Mutating an antibody Fv against a pyridoxamine 5'-phosphate oxidase family protein

Target, from a Gammaproteobacteria bacterium: MNRSRNRRIRMTRDQLLSSPRLGILITQRSSGVMAGVPMGVPVWFQWDGGVLSCFASKTSAKIKRLQSDPRASLLVTNVVGEPEGWVAFDGRFEIHDEGGIQLAEQLSPLYWNLDDPAKRAELEGWKQVPHAFVRLTMRPERIREGR

Starting Fv: VH: DVQLQESGPSLVKPSQTLSLTCSVTGDSGPNLVISWIRKFPGNRLEYMGYVYLPDLYGYNPSLKSRISITRDTSKNQYYLDLNSVTTEDTATYYCANTYNGYWGQGTLVTVSA VL: DIVLTQSPATLSVTPGNSVSLSCRASQSVLNYLHWYQQKSHESPRLLIKAGSERLSGIPSRFSGSGSGTDFTLSINSVETEDFGMYFCQQYLRSSMTFGGGTKLEIK

Folding the sequences together gives this model.
Amino acid sequence: MNRSRNRRIRMTRDQLLSSPRLGILITQRSSGVMAGVPMGVPVWFQWDGGVLSCFASKTSAKIKRLQSDPRASLLVTNVVGEPEGWVAFDGRFEIHDEGGIQLAEQLSPLYWNLDDPAKRAELEGWKQVPHAFVRLTMRPERIREGR
Amino acid sequence: DVQLQESGPSLVKPSQTLSLTCSVTGDSGPNLVISWIRKFPGNRLEYMGYVYLPDLYGYNPSLKSRISITRDTSKNQYYLDLNSVTTEDTATYYCANTYNGYWGQGTLVTVSA
Amino acid sequence: DIVLTQSPATLSVTPGNSVSLSCRASQSVLNYLHWYQQKSHESPRLLIKAGSERLSGIPSRFSGSGSGTDFTLSINSVETEDFGMYFCQQYLRSSMTFGGGTKLEIK
């Protein structure tokens, strides 16, 4: 009667997102030799209340790309050795001049060990210029999941 | 252990450009925001502006037609240029990182014929 | 621009008594407000960071409170070395600003 559990248990979206993860932000390139080839970069993110949130420096390349084309996807996946699972959020990011630095401060202890002096110094550097950060928000138009 | 020091002329004639240099030394770590602040007779402080990156800076709107704040990262120096000065620009000028409380000693600049 | 209005402009106090200095912002600055002290012939000295964080080496008689538009610097049991000018400074916007200052003087 003792049925063994499936040793290849997969993660649900809720399980996958129960701890901090890097998201791969996928945006469009409109110019250059690689125009038309999507660009992927790792970002910190928050998923809360049906809203996907990120922050960035307002002069960063990812912000320039989103200003040109707001369509994006954010992919989150398990790391090697975990139960398999992924989620992708497809939609359009809105760029907000307020809330970026607040999100950076909120997320930094989740993604960094702030007892590390180098990480603490980086965060303190950002806090010198709170207006230099933007908040990115998306209400996904589609959520894709797999295992 | 960051040190800031202002240098430049102590006397400038009306209508000329006031040019000051801020030299930054010591173990600063990441890039600092460098600001220029002046103290008028009567103890009023005025935030003049700052520079962080070539495309990230800000000026006091009352000065924006006359002011330029720039940096030379190879020399770790920061510059204030204030055009068309009058006697009302007489003040003690400071460079600072106001976020961490690092200040130069200040330099008195007198604008006088 | 965010205007910072400090009151009173001058505050006379006998050493040993306590005082409160006010800084009011024309728009919310959240907690992005510093308090500075400046004595005669000295550079400004940062006392309180981010509304309420007292810097290391600043005497415990100094404390900061408030957020948004209303901020207070409190000095419990003023000492003779505390006389001088006090300034608030906001750094939320790219056009950073100082308040007009409060002069703390001996009564």

Every structure and every effect on binding described here was computed, not measured. Numbering is sequential along each chain. Antibody residues are labelled heavy or light, and unlabelled residues belong to the target.

The site centred on a helical stretch from E124 to A132. Heavy CDRs 1 and 3 surrounded Q128, while heavy CDR2 covered V129, H131 and A132. The light chain lay against I101, P130 and H131 and reached the acidic E98 and E105. Each trial was compared with the reference, the best design up to that point.

Trial 1. Heavy Y52W/L56S/N97R replaced residues that had, respectively, packed against V129, packed against A132 and hydrogen-bonded to Q128. The variant was predicted to bind far worse. Tryptophan reached F133 as well as V129, but serine and arginine only grazed the old partners, and heavy V33 lost its backbone hydrogen bond to Q128. Disrupted bonding around that glutamine probably contributed.

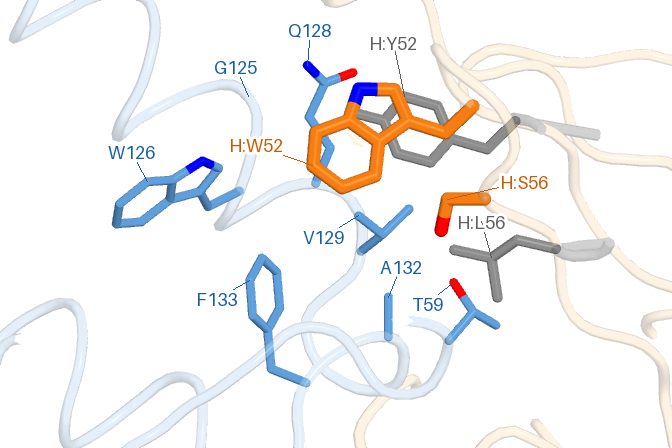
Heavy Y52W/L56S near V129, A132 and F133, with old side chains gray, new ones orange and target residues blue. Dashes in these pictures mark polar contacts in a single prediction; only those that persist from model to model count as bonds in the text.

Trial 2. Heavy N31S/D55S was combined with light L30H. Heavy N31 had made a backbone hydrogen bond to Q128, while heavy D55 had brushed T59 and light L30 had brushed Q102. Predicted binding was essentially unchanged, and the reference stayed. All the new residues made only glancing contacts, so that particular bond to Q128 appeared dispensable here.

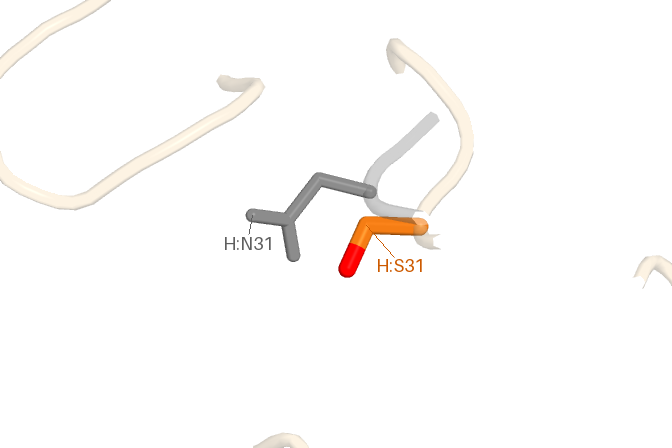
Heavy N31S, with no target residue near enough to draw.

Trial 3. Heavy N31L/Y99T came with light R93S. Heavy N31 had bonded to Q128, heavy Y99 had hydrogen-bonded to E124 and lain against K127 and Q128, and light R93 had formed a salt bridge with E98. Far worse binding was predicted. Leucine had no stable contact, threonine kept only Q128, and serine skimmed H131. Heavy V33 also lost its bond to Q128, suggesting a looser hold on the helix.

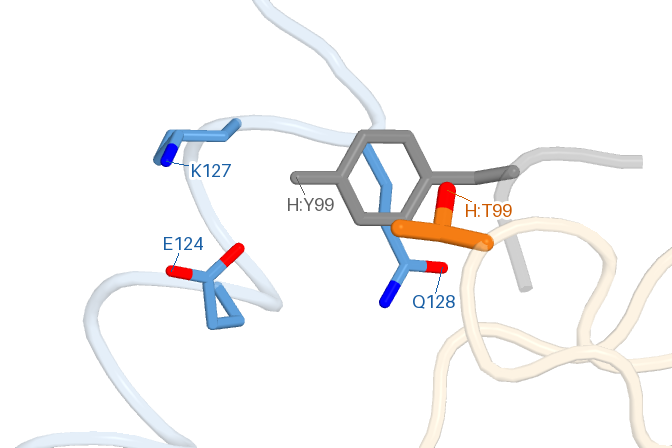
Heavy Y99T beside E124, K127 and Q128.

Trial 4. Heavy N100Y enlarged a CDR3 residue that had scarcely reached Q128. It was predicted to bind about as well as the reference and was not kept. The ring packed against Q128, and backbone hydrogen bonds to T59 and H131 appeared elsewhere. However, the bonds from heavy Y50 to H131 and heavy Y99 to E124 disappeared, so gains and losses may have cancelled.

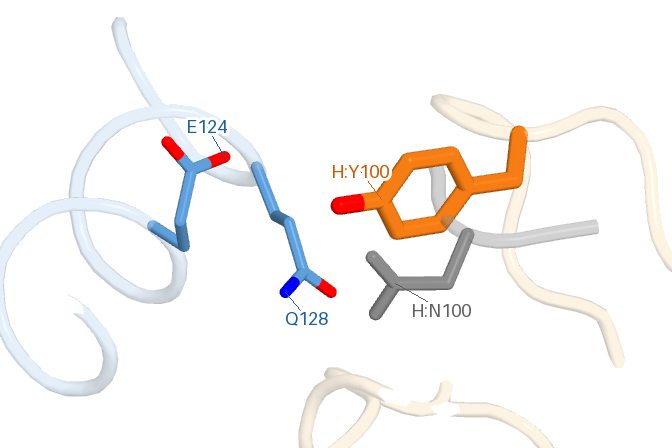
Heavy N100Y with E124 and Q128.

Trial 5. Heavy Y99N and light Y32I/Y91N replaced interface tyrosines. Heavy Y99 had contacted E124, K127 and Q128, both light tyrosines had rested on P130, and light Y32 had also met I101 and E105. This design was predicted to bind worse. The smaller residues kept Q128 and P130, and light N91 added a backbone bond to H131, but their other contacts vanished, as did the bonds from heavy N31 and V33 to Q128. New hydrogen bonds apparently could not make up for these losses.

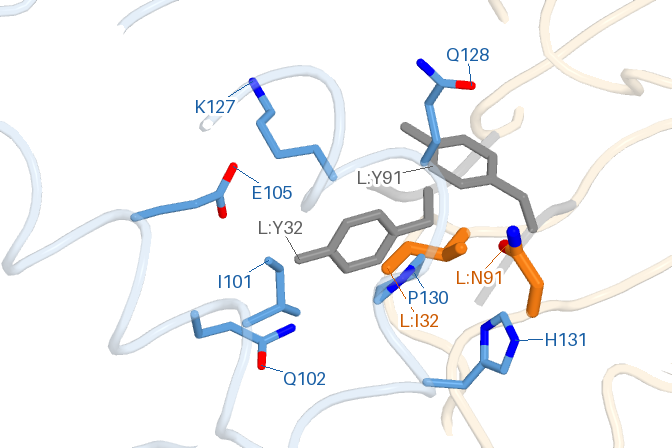
Light Y32I/Y91N among I101, E105, P130 and H131.

Trial 6. Light R93S, alone this time, replaced the CDR3 arginine paired with E98. It was predicted to bind better and became the reference. Serine only brushed H131, while heavy Y52 gained packing against G125. The cost of ordering and desolvating a long arginine here may have outweighed its salt bridge. The result also pointed to the heavy mutations as the source of the loss in trial 3.

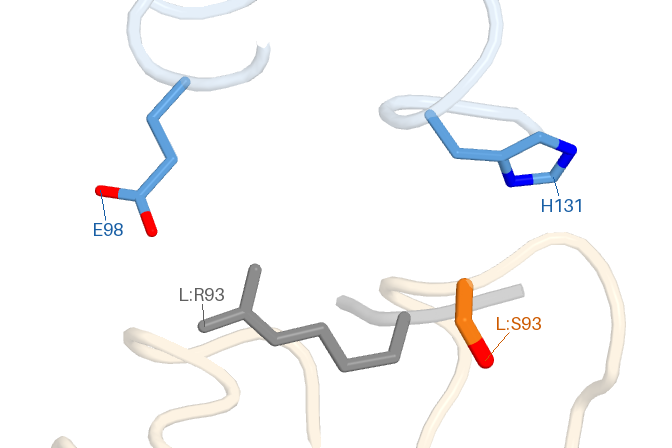
Light R93S with E98 and H131.

Trial 7. Heavy Y99W was joined by light Y32E/Y91A. Heavy Y99 had packed against K127 and Q128, both light tyrosines had covered P130, and light Y32 had also touched I101 and hydrogen-bonded to Q102. The variant was predicted to bind far worse. It could not be placed reliably on the target, so its contacts were unknown. Removing the rings around P130 was a plausible cause, as in trial 5, though tryptophan's part could not be separated.

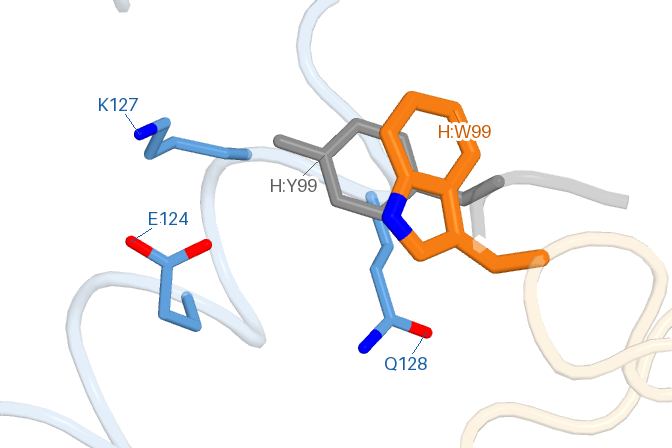
Heavy Y99W near E124, K127 and Q128.

Trial 8. Heavy L56I/N100Y was paired with light L92K. Heavy L56 had rested on A132, heavy N100 had grazed Q128, and light L92 had made a backbone hydrogen bond to H131. Better binding was predicted, and all three mutations entered the reference. Isoleucine kept A132, tyrosine packed against Q128, and lysine lay along E98 in a salt bridge, while light Y91 took up a backbone bond to H131. Since heavy N100Y alone had been neutral, the other mutations seemed likelier contributors. Light position 92 may have offered a better approach to E98 than light position 93.

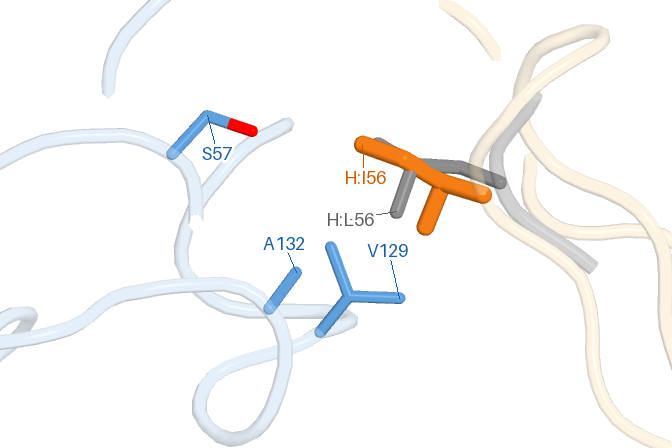
Heavy L56I beside S57, V129 and A132.

Trial 9. Heavy L53T and light G51A/S52T altered CDR2 residues with no persistent target contact. Predicted binding stayed about level, and the reference was retained. The replacements also stayed clear of the target, which probably explained the indifference. Elsewhere, heavy Y52 gained packing against G125 and heavy D55 lost a bond to T59.

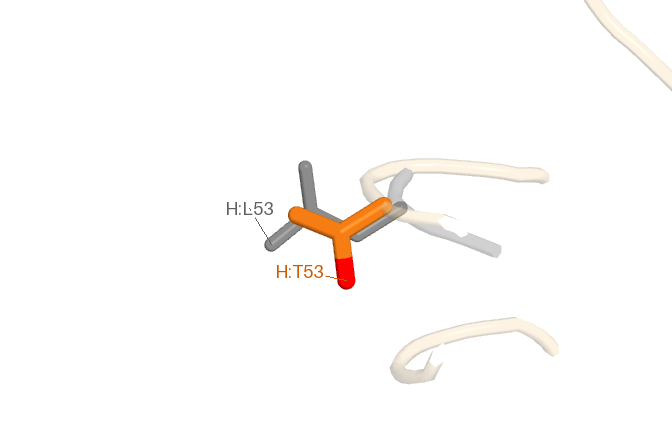
Heavy L53T, with no target residue within drawing range.

Trial 10. Light Y91D/S93R/S94N reworked CDR3. Light Y91 had covered P130 and bonded to H131, light S93 had skimmed H131, and light S94 had packed against it. This combination was predicted to bind far worse. Arginine met D97 and bridged to E98, but aspartate kept only P130, asparagine made just faint contacts, and heavy Y50 lost its bond to H131. The salt bridge seemingly could not offset the weakened contacts around that histidine.

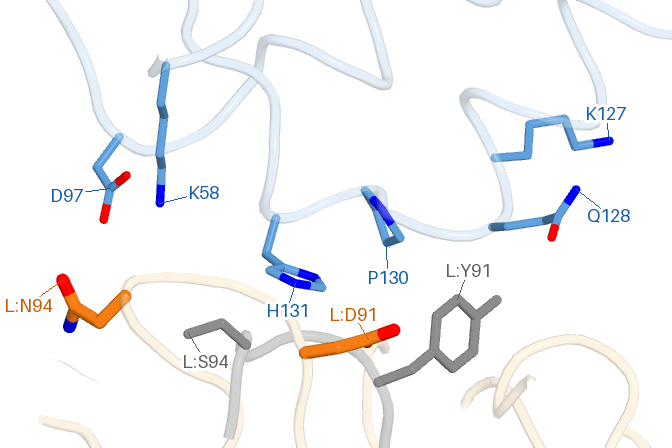
Light Y91D/S94N with K58, D97, P130 and H131.

Trial 11. Heavy D55Y/I56L and light K92R replaced the partners of T59, A132 and E98, respectively. The design was predicted to bind worse. The Fv shifted: tyrosine hydrogen-bonded to E122 and W126, leucine met W126, V129 and F133, and arginine made a backbone bond to K58. These gains apparently did not repay the loss of the E98 salt bridge and of heavy Y50's contacts with H131.

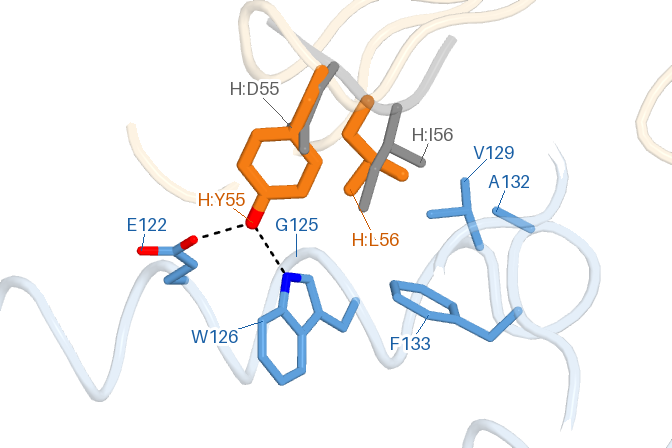
Heavy D55Y/I56L near E122, W126, V129 and F133, with the old binder overlaid on the new pose.

Trial 12. Heavy G29L/L32K/I34W changed CDR1, where heavy G29 had grazed A121, heavy L32 had grazed Q128 and heavy I34 had made no stable contact. The variant was predicted to bind better and became the reference. Only the lysine reached the target, faintly, at Q128. Heavy N31 took over A121 from heavy P30, heavy Y52 traded a hydrogen bond to G125 for packing, and heavy Y100 eased off Q128. The contacts did not explain the gain, though a change in loop shape was possible.

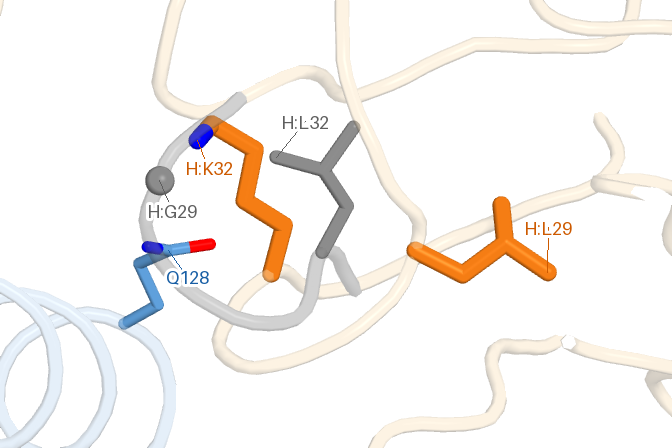
Heavy G29L/L32K with Q128.

Trial 13. Heavy K32H and light L30H/S93Y replaced residues that had lightly touched Q128, Q102 and H131, respectively. Worse binding was predicted. Light H30 gained a hydrogen bond to E98 and the others remained marginal, so the contacts offered no clear reason.

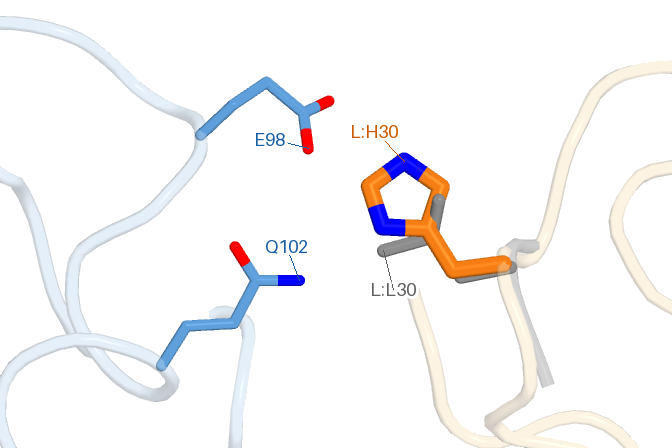
Light L30H beside E98 and Q102.

Trial 14. Heavy P30K/N31G/Y100N altered CDRs 1 and 3. Heavy P30 had lacked stable contact, heavy N31 had packed against A121 and bonded to Q128, and heavy Y100 had skimmed E124 and Q128. This design was predicted to bind worse. Lysine found no steady partner, glycine only brushed G125 and Q128, and asparagine grazed Q128. Losing heavy N31's contacts, or loosening the loop by removing proline and adding glycine, could have been responsible.

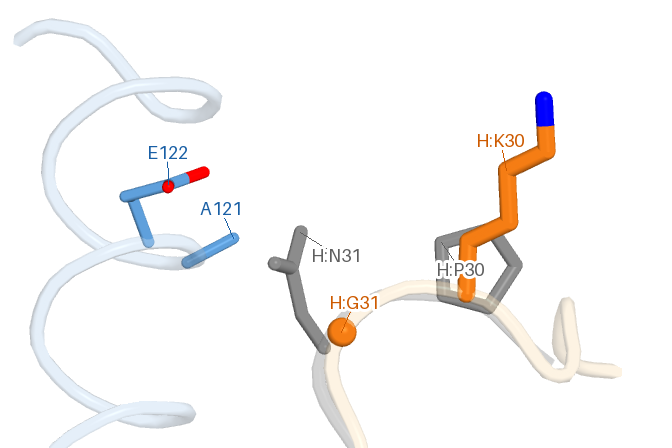
Heavy P30K/N31G near A121 and E122.

The best design was that of trial 12, carrying heavy G29L/L32K/I34W/L56I/N100Y and light L92K/R93S. It was predicted to bind far better than the start, with a confidently modelled interface.

Final Fv: VH: DVQLQESGPSLVKPSQTLSLTCSVTGDSLPNKVWSWIRKFPGNRLEYMGYVYLPDIYGYNPSLKSRISITRDTSKNQYYLDLNSVTTEDTATYYCANTYYGYWGQGTLVTVSA VL: DIVLTQSPATLSVTPGNSVSLSCRASQSVLNYLHWYQQKSHESPRLLIKAGSERLSGIPSRFSGSGSGTDFTLSINSVETEDFGMYFCQQYKSSSMTFGGGTKLEIK

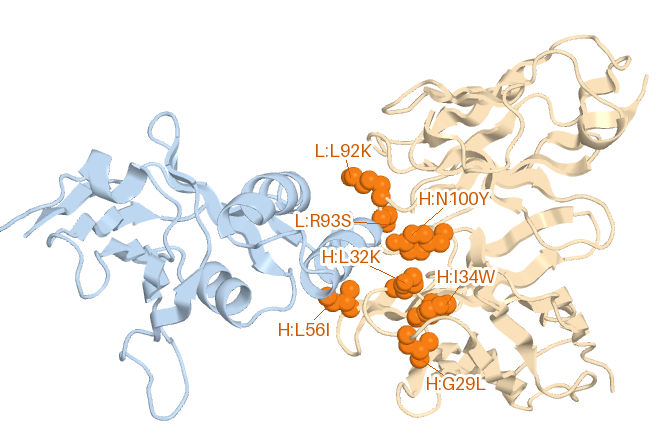
The final complex, with the target pale blue, the binder pale orange and side chains that differ from the start as orange spheres.

Overall, the predictions favored a binder that held Q128 through backbone hydrogen bonds at heavy N31 and V33, a compact amide at heavy N97 and a ring at heavy Y99. They favored tyrosines at heavy 50 and 52 and light 32 and 91 over V129, P130 and H131, with small light S94 against H131 and an aliphatic residue at heavy 56 against A132. At the edges, the preferred design paired heavy D55 with T59 and light K92 with E98, and it carried the heavy CDR1 mutations as a set. Serine over arginine at light 93 was the only preference isolated by a single mutation. The predictions disfavored combinations that stripped the tyrosines from P130 or disrupted several contacts around Q128 or H131, even when new salt bridges or hydrogen bonds appeared in exchange.